# A nanobody interface with a DUF2442 protein

The target is a bacterial DUF2442 domain-containing protein: MKYPRINYIEILENYKIFVIFNNGQIKIYSVSNLLNEKPFTAFRDKNLFLNAKKEQNGYGIIWNDEIDISEYEIWKNGKNIINLKNL

The starting nanobody, numbered sequentially, is: DVQLVESGGGLVQPGGSLRLSCAASGRTSSVAIIGWFRQAPGKAREFVVAIVLTNGNSDAVSLEGRFTISRDNAKNTVYLQINSLRPEDTAVYYCASLTISYDDDLGRPPVKPYWGQGTLVTVSS

A model of the two together, with the target as the first chain:
């Protein structure tokens, strides 16, 4: 419930997603380990994966009506890179 | 191997506006970030605003509303526009370049910020 909202996303190479949270934390999240699990098997079509968008209020990343990833998942399991507020 | 030069600081009156410049260079990975930070006397350095630069595109990332960041694509220069200036905005303003390189799916990518020398903004009381 108290997790930061997503401010910015960018799709990277190798099934990675660059994410900046509204508290300044940058994380990289990989979907590589999800590619064998429904509904994420659809990401084998890279055009679908590239068409990600941030949910309007920052509560997740949306690809279509069937596929999304919550800000909670990305916050908990994303790899910490740097927090802009701690520089 | 990145040099950053800030300019545009000076003395301004409350309610005024100021435009700071940061000459920035080179990216070797998929994501580069140019950020503005500031440090008031006796306080910790704090983040102001950033712009994310990707292959031929740029997207601003603002965590607060009074600060606007933009880029001149032709000059490799990033601008910070500060509106409605207040005495508490008095600080040395720095730009920084962060390049996030990731060549290894299992490793932590190196992040090394490069800092400019800073430009002083003074807002009279």
């Amino acid at each position: 419930m108290k997790y930061p909202r997503i401010n910015y996303i960018e799709i990277l190479e190798n099934y990675k997603i660059f994410v900046i949270f509204n508290n300044g934390q940058i994380k990289i999240y990989s979907v590589s380990n999800l590619l064998n699990e429904k509904p994420f098997t659809a990401f084998r079509d890279k055009n679908l994966f590239l068409n990600a968008k941030k949910e309007q209020n920052g509560y997740g990343i949306i690809w279509n009506d069937e596929i999304d990833i919550s800000e909670y998942e990305i916050w908990k399991n994303g790899k910490n890179i740097i927090n802009l507020k701690n520089l | 191997d990145v040099q950053l030069v800030e300019s545009g600081g000076g003395l301004v009156q409350p309610g005024g506006s100021l435009r700071l410049s940061c000459a920035a260079s080179g990216r070797t990975s998929s994501v580069a970030i140019i950020g503005w930070f500031r440090q008031a006397p006796g306080k910790a350095r704090e983040f102001v605003v950033a712009i994310v630069l990707t292959n031929g595109n740029s997207d601003a990332v603002s965590l607060e509303g009074r600060f606007t960041i933009s880029r001149d694509n032709a000059k490799n220069t990033v601008y910070l526009q500060i509106n409605s200036l207040r005495p508490e905005d008095t600080a040395v303003y720095y730009c920084a370049s962060l390049t996030i390189s990731y060549d290894d799916d299992l490793g932590r990518p190196p992040v090394k910020p490069y800092w400019g020398q800073g430009t002083l903004v003074t807002v009279s009381s």

All structures and binding outcomes here are computed predictions, not measurements.

## The binding loops and the target's strands

In round 1, grafting I33→L, V52→F and Y102→H onto the starting binder greatly loosens its predicted grip. The original residues meet target F18, Y8 and the L12/K16 pair, respectively. The variant cannot be placed reliably, so contacts cannot explain the loss.

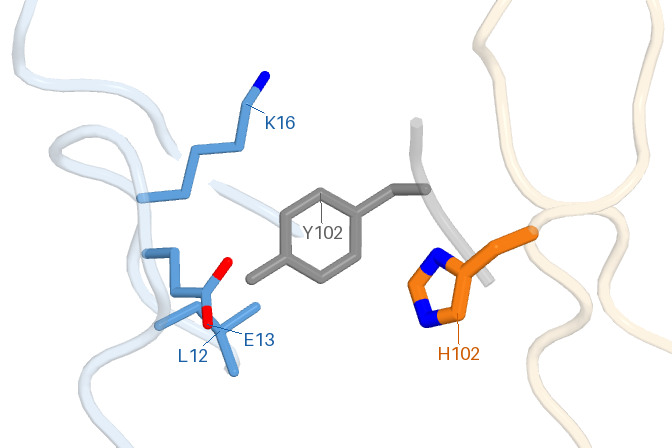
Y102→H is overlaid on the earlier pose near target L12, E13 and K16, with the old side chain gray, the new orange and the target blue. Each close-up shows one of several predicted models, with close polar atoms joined by dashes; only those that persist from model to model count as bonds in the text.

Round 2 models I100→A, R108→T and P109→S, which appear to impair binding severely. Again the pose is uncertain. Only I100 originally has steady partners, target F18 and I81, so lost hydrophobic bulk is a plausible cause.

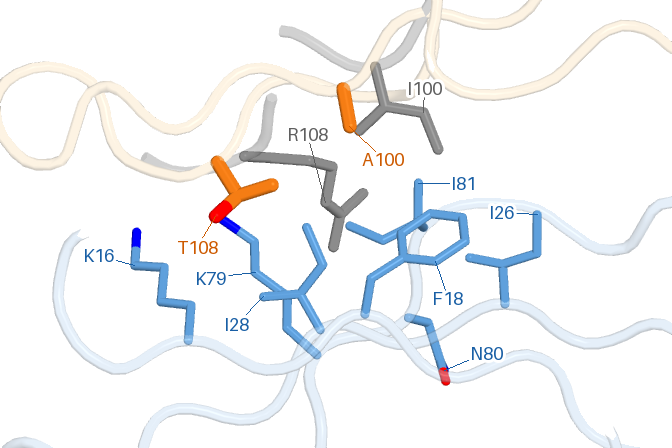
I100→A and R108→T appear with target F18, K79 and I81.

In round 3, I33→F, T54→H and P109→Y seem to do little for predicted binding. F33 trades target F18 for I20 and L84, H54 hydrogen-bonds to target E10 and E13, and Y109 reaches target I28, K79 and I81. Losses elsewhere, including binder R45's hydrogen bond to the backbone of target L87, may offset these gains.

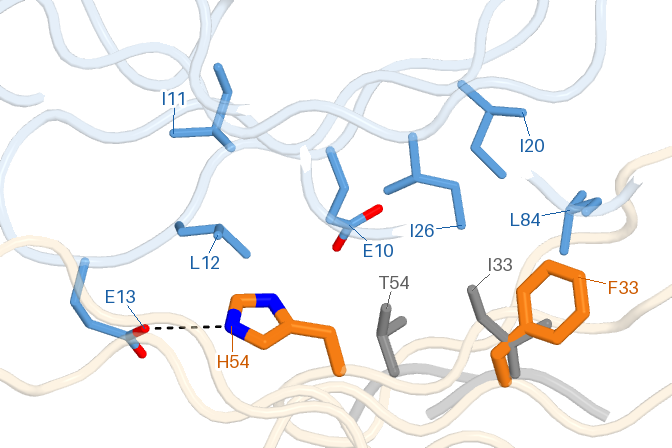
T54→H and I33→F appear with target E10, E13, I20 and L84.

In round 4, introducing D59→L loosens the predicted grip. Leucine stays against target Y8 and removes a negative charge beside target E10, which looks favorable. However, binder R45 again loses its hydrogen bond. The starting design remains the running best.

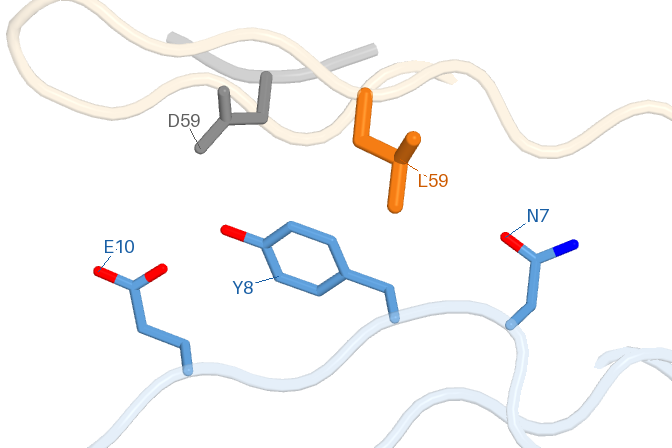
D59→L appears with target N7, Y8 and E10.

## CDR3 and the target's C-terminal region

Round 5 models N57→K, L98→I and P113→I, which appear to enhance binding. I113 rests against target L87, which proline only grazes, suggesting better hydrophobic coverage. Position 98 keeps its contact with that same leucine, and K57 has no steady partner. All three are carried forward.

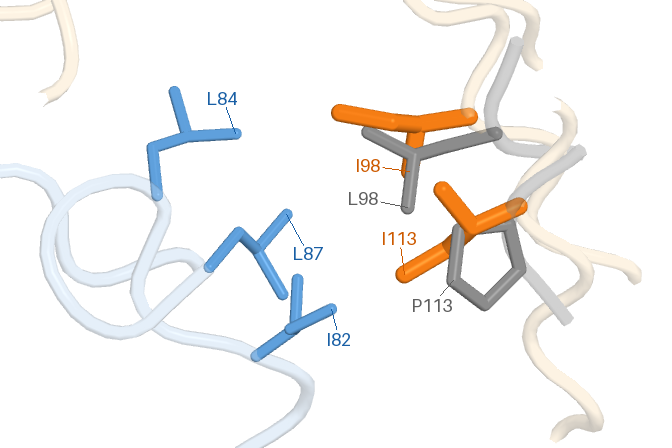
L98→I and P113→I appear with target I82, L84 and L87.

In round 6, G107→R seems to make no real difference to predicted binding and is dropped. Glycine's backbone hydrogen bond to target K79 disappears and arginine finds no lasting partner, so that bond may be dispensable.

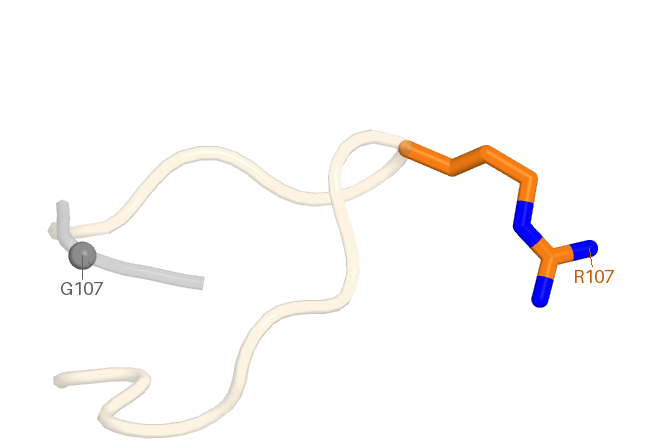
G107→R is shown with the old binder overlaid on the new pose and no target residue in range.

In round 7, grafting Y102→D, G107→T and I113→M onto the running best sharply weakens its predicted grip. D102 gives up tyrosine's contact with target L12 and only brushes target K16. T107 loses the bond to target K79, while M113 still meets target L87. Since round 6 tolerates losing that bond, the missing aromatic ring is the likelier cause.

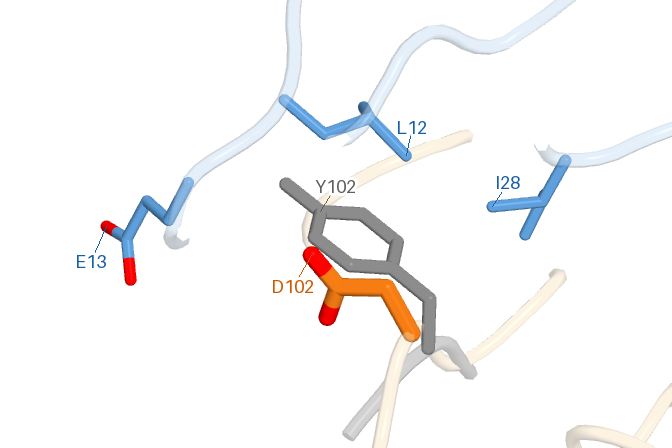
Y102→D appears with target L12, E13 and I28.

Round 8 models V31→I, G107→D and P109→V, which appear to strengthen binding. I31 reaches target L12 as well as F18, and V109 reaches target K79 as well as I81. D107 loses glycine's backbone bond, but binder D104 gains one to target K16, and binder L106 settles against target K16 and I28. The loop may fit better as a whole. All three replacements are kept.

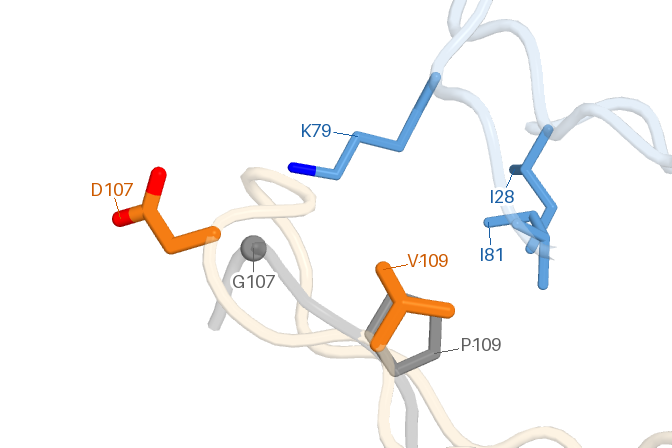
P109→V and G107→D appear with target I28, K79 and I81.

## The stem and middle of CDR3

In round 9, D59→N, I98→L and D104→Y seem to hurt predicted binding. N59 gains a hydrogen bond to target Y8, and position 98 keeps its partners. Y104 leans on target N14 but forfeits aspartate's hydrogen bonds to target N14 and K16, while binder I31 leaves target L12 and F18. No single cause is isolated.

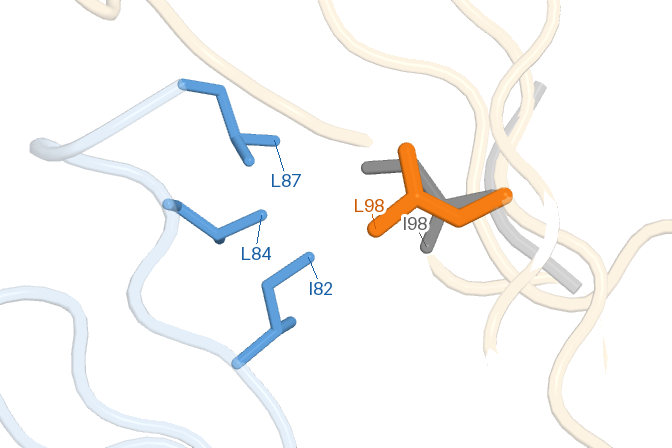
I98→L appears with target I82, L84 and L87.

In round 10, adding I31→L, D104→S and D107→A leaves the predicted grip about the same, and none is kept. L31 still covers target L12 and F18, and position 107 still skims target K79. S104 retains the backbone bond to target K16, suggesting that the lost bond to target N14 is not essential.

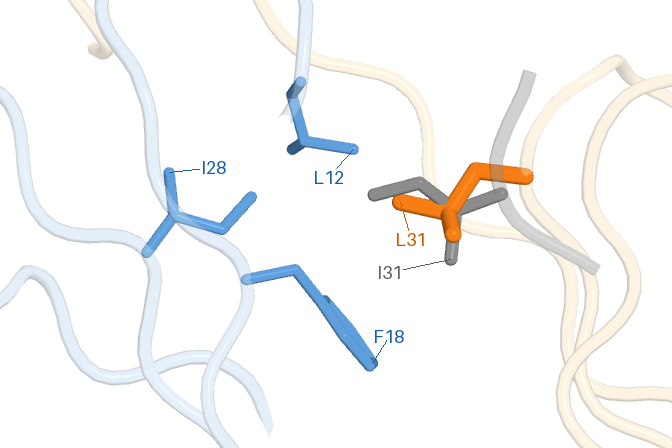
I31→L appears with target L12, F18 and I28.

Round 11 models S101→Y, which appears to leave binding unaffected. Neither side chain engages the target consistently, so the ring presumably has nothing to bury itself against. Serine stays.

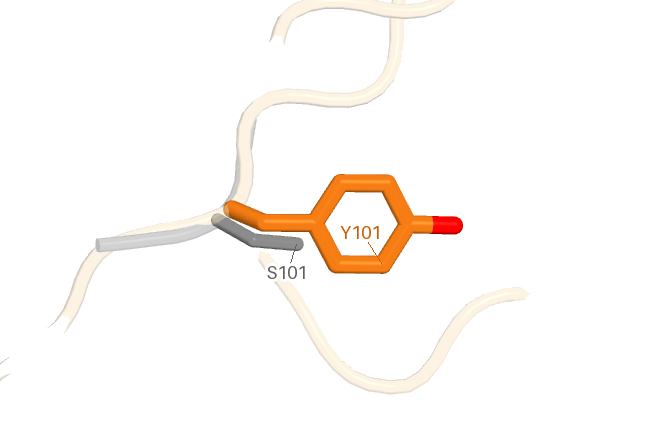
S101→Y is shown with no target residue near enough to draw.

In round 12, I98→L alone seems to hurt predicted binding. Both isomers touch target I82 and L87, so the contacts do not explain the result. Isoleucine branches closer to the backbone and may better support the base of the loop.

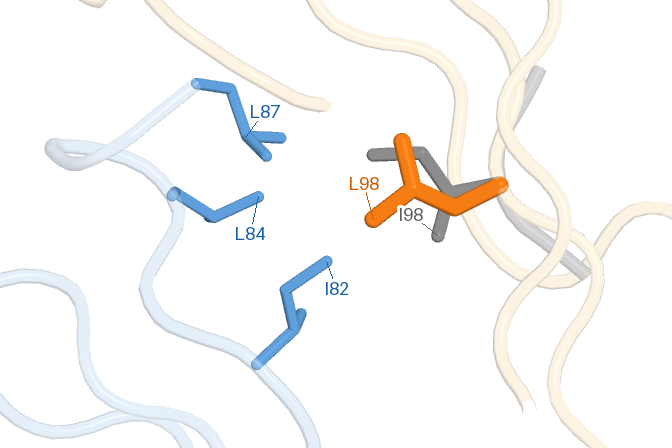
I98→L appears with target I82, L84 and L87.

## CDR2 around target E10

In round 13, grafting V52→I, T54→S and L106→A onto the running best loosens its predicted grip. I52 keeps target Y8 but exchanges target F18 for I20, and S54 hydrogen-bonds to target E10 where threonine lies against it. A106 loses leucine's contacts with target K16, I28 and K79, and binder D104 loses its backbone bond. The CDR3 losses may outweigh the new polar contact.

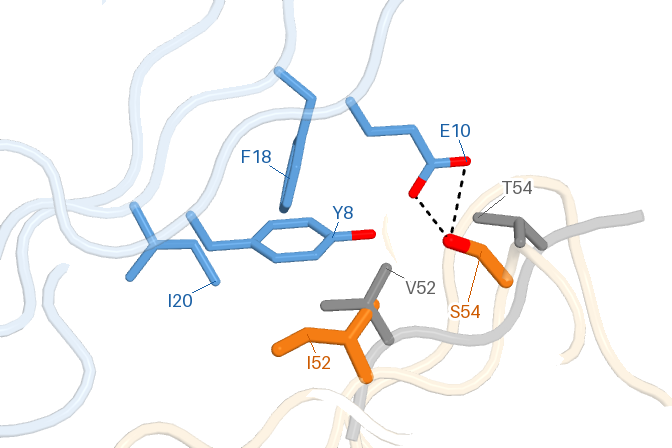
V52→I and T54→S appear with target Y8, E10, F18 and I20.

Round 14 models T54→I, which appears to enhance binding. Threonine meets only target E10, whereas isoleucine also reaches target L12 and F18. Exchanging a hydroxyl for an ethyl group probably suits this hydrophobic patch. Binder K57, without a steady partner when introduced, now forms a salt bridge with target E10. I54 joins the running best.

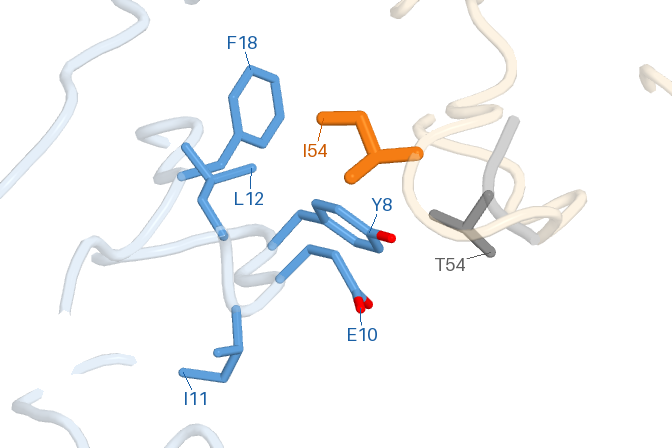
T54→I appears with target E10, L12 and F18.

## CDR3 beside target K79

In round 15, I98→L, I100→P and L106→G seem to leave predicted binding much as it is, and none is retained. L98 makes only glancing contacts, while P100 still meets target I81. G106 loses leucine's side-chain contacts but preserves the backbone hydrogen bond that L106 by now makes to target K79. Gains elsewhere, including binder F37 against target L84, may compensate.

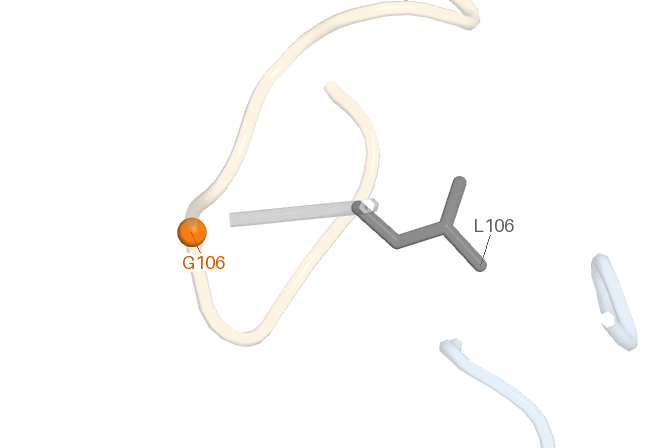
L106→G is shown with the old binder overlaid on the new pose and no target residue in range.

In round 16, introducing L106→D weakens the predicted grip. An acid might seem suited to target K16 and K79, but lysines also offer long nonpolar stems. Aspartate gives up leucine's close fit against both and against target I28. Unlike glycine, it also loses the backbone bond to target K79, which may help explain the different outcomes.

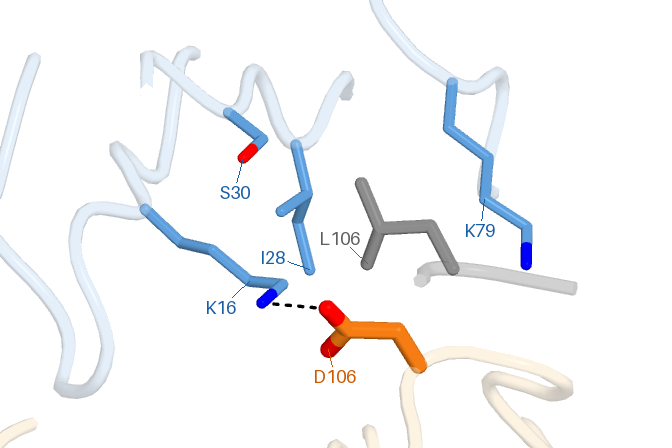
L106→D appears with target K16, I28 and K79.

## CDR2 over target Y8 and F18

Round 17 models I54→S, D104→A and D107→E, which appear to impair binding. S54 no longer reaches target L12 or F18, and binder K57 loses its salt bridge. A104 keeps only the backbone bond to target K16, and E107 has no steady partner. Round 10 tolerates replacements at 104 and 107, which points tentatively to position 54.

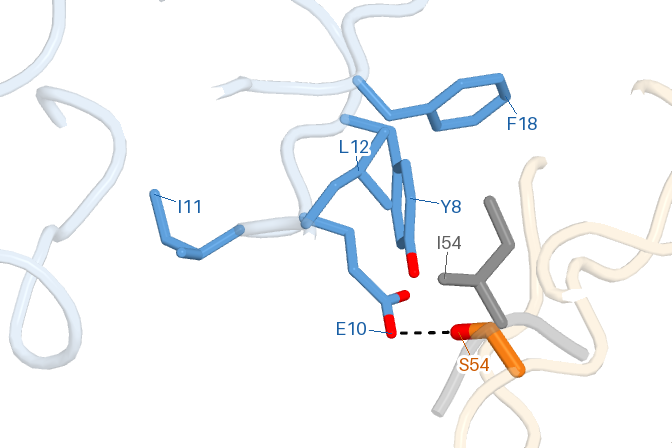
I54→S appears with target Y8, E10, L12 and F18.

In round 18, V52→Y, I54→A and I98→T seem to hurt predicted binding badly. Y52 hydrogen-bonds to the backbone of target N7 but leaves target F18. A54 touches only target Y8, T98 loses target I82, and binder K57's salt bridge breaks. New hydrogen bonds apparently cannot repay so much lost hydrophobic contact.

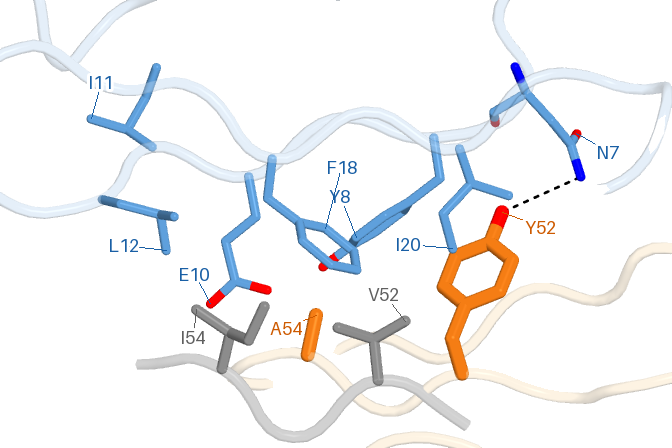
V52→Y and I54→A appear with target N7, Y8, E10 and F18.

## The interface as a whole

The overall best design comes from round 14 and is predicted to bind far better than the start, in a confidently modeled pose. It carries V31→I, T54→I, N57→K, L98→I, G107→D, P109→V and P113→I.

Its sequence is: DVQLVESGGGLVQPGGSLRLSCAASGRTSSIAIIGWFRQAPGKAREFVVAIVLINGKSDAVSLEGRFTISRDNAKNTVYLQINSLRPEDTAVYYCASITISYDDDLDRVPVKIYWGQGTLVTVSS

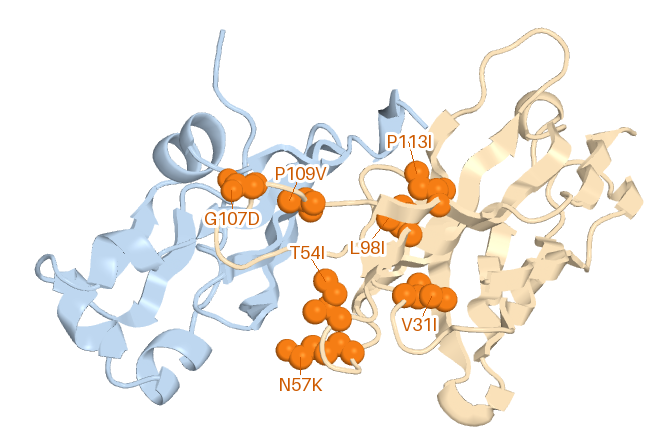
The final complex shows the target in pale blue and the binder in pale orange, with side chains that differ from the start as orange spheres.

The predictions favor hydrophobic coverage of two target surfaces. On the strands bearing target Y8, L12 and F18, binder I33, V52, I54 and V61 supply branched side chains, with aromatic Y102 alongside. I54 is the one gain shown in isolation. Along target I81, I82, L84 and L87, binder I98, I100, V109, V111 and I113 work with the framework aromatics F37, F47 and W115. Shape matters here, since isoleucine is favored over leucine at 98 when nothing else changes.

Polar contacts border these patches. Binder N55 and K57 engage target E10, binder D59 hydrogen-bonds to target Y8, and binder positions 104 and 106 make backbone bonds with target K16 and K79.

The predictions argue against leucine at binder position 59 and aspartate at 106. With less certainty, because the replacements come in groups, they also disfavor serine or alanine at 54, aromatics at 52, alanine at 100, and histidine or aspartate at 102. Added bulk that finds no partner, as at 101 and 107, brings no predicted benefit.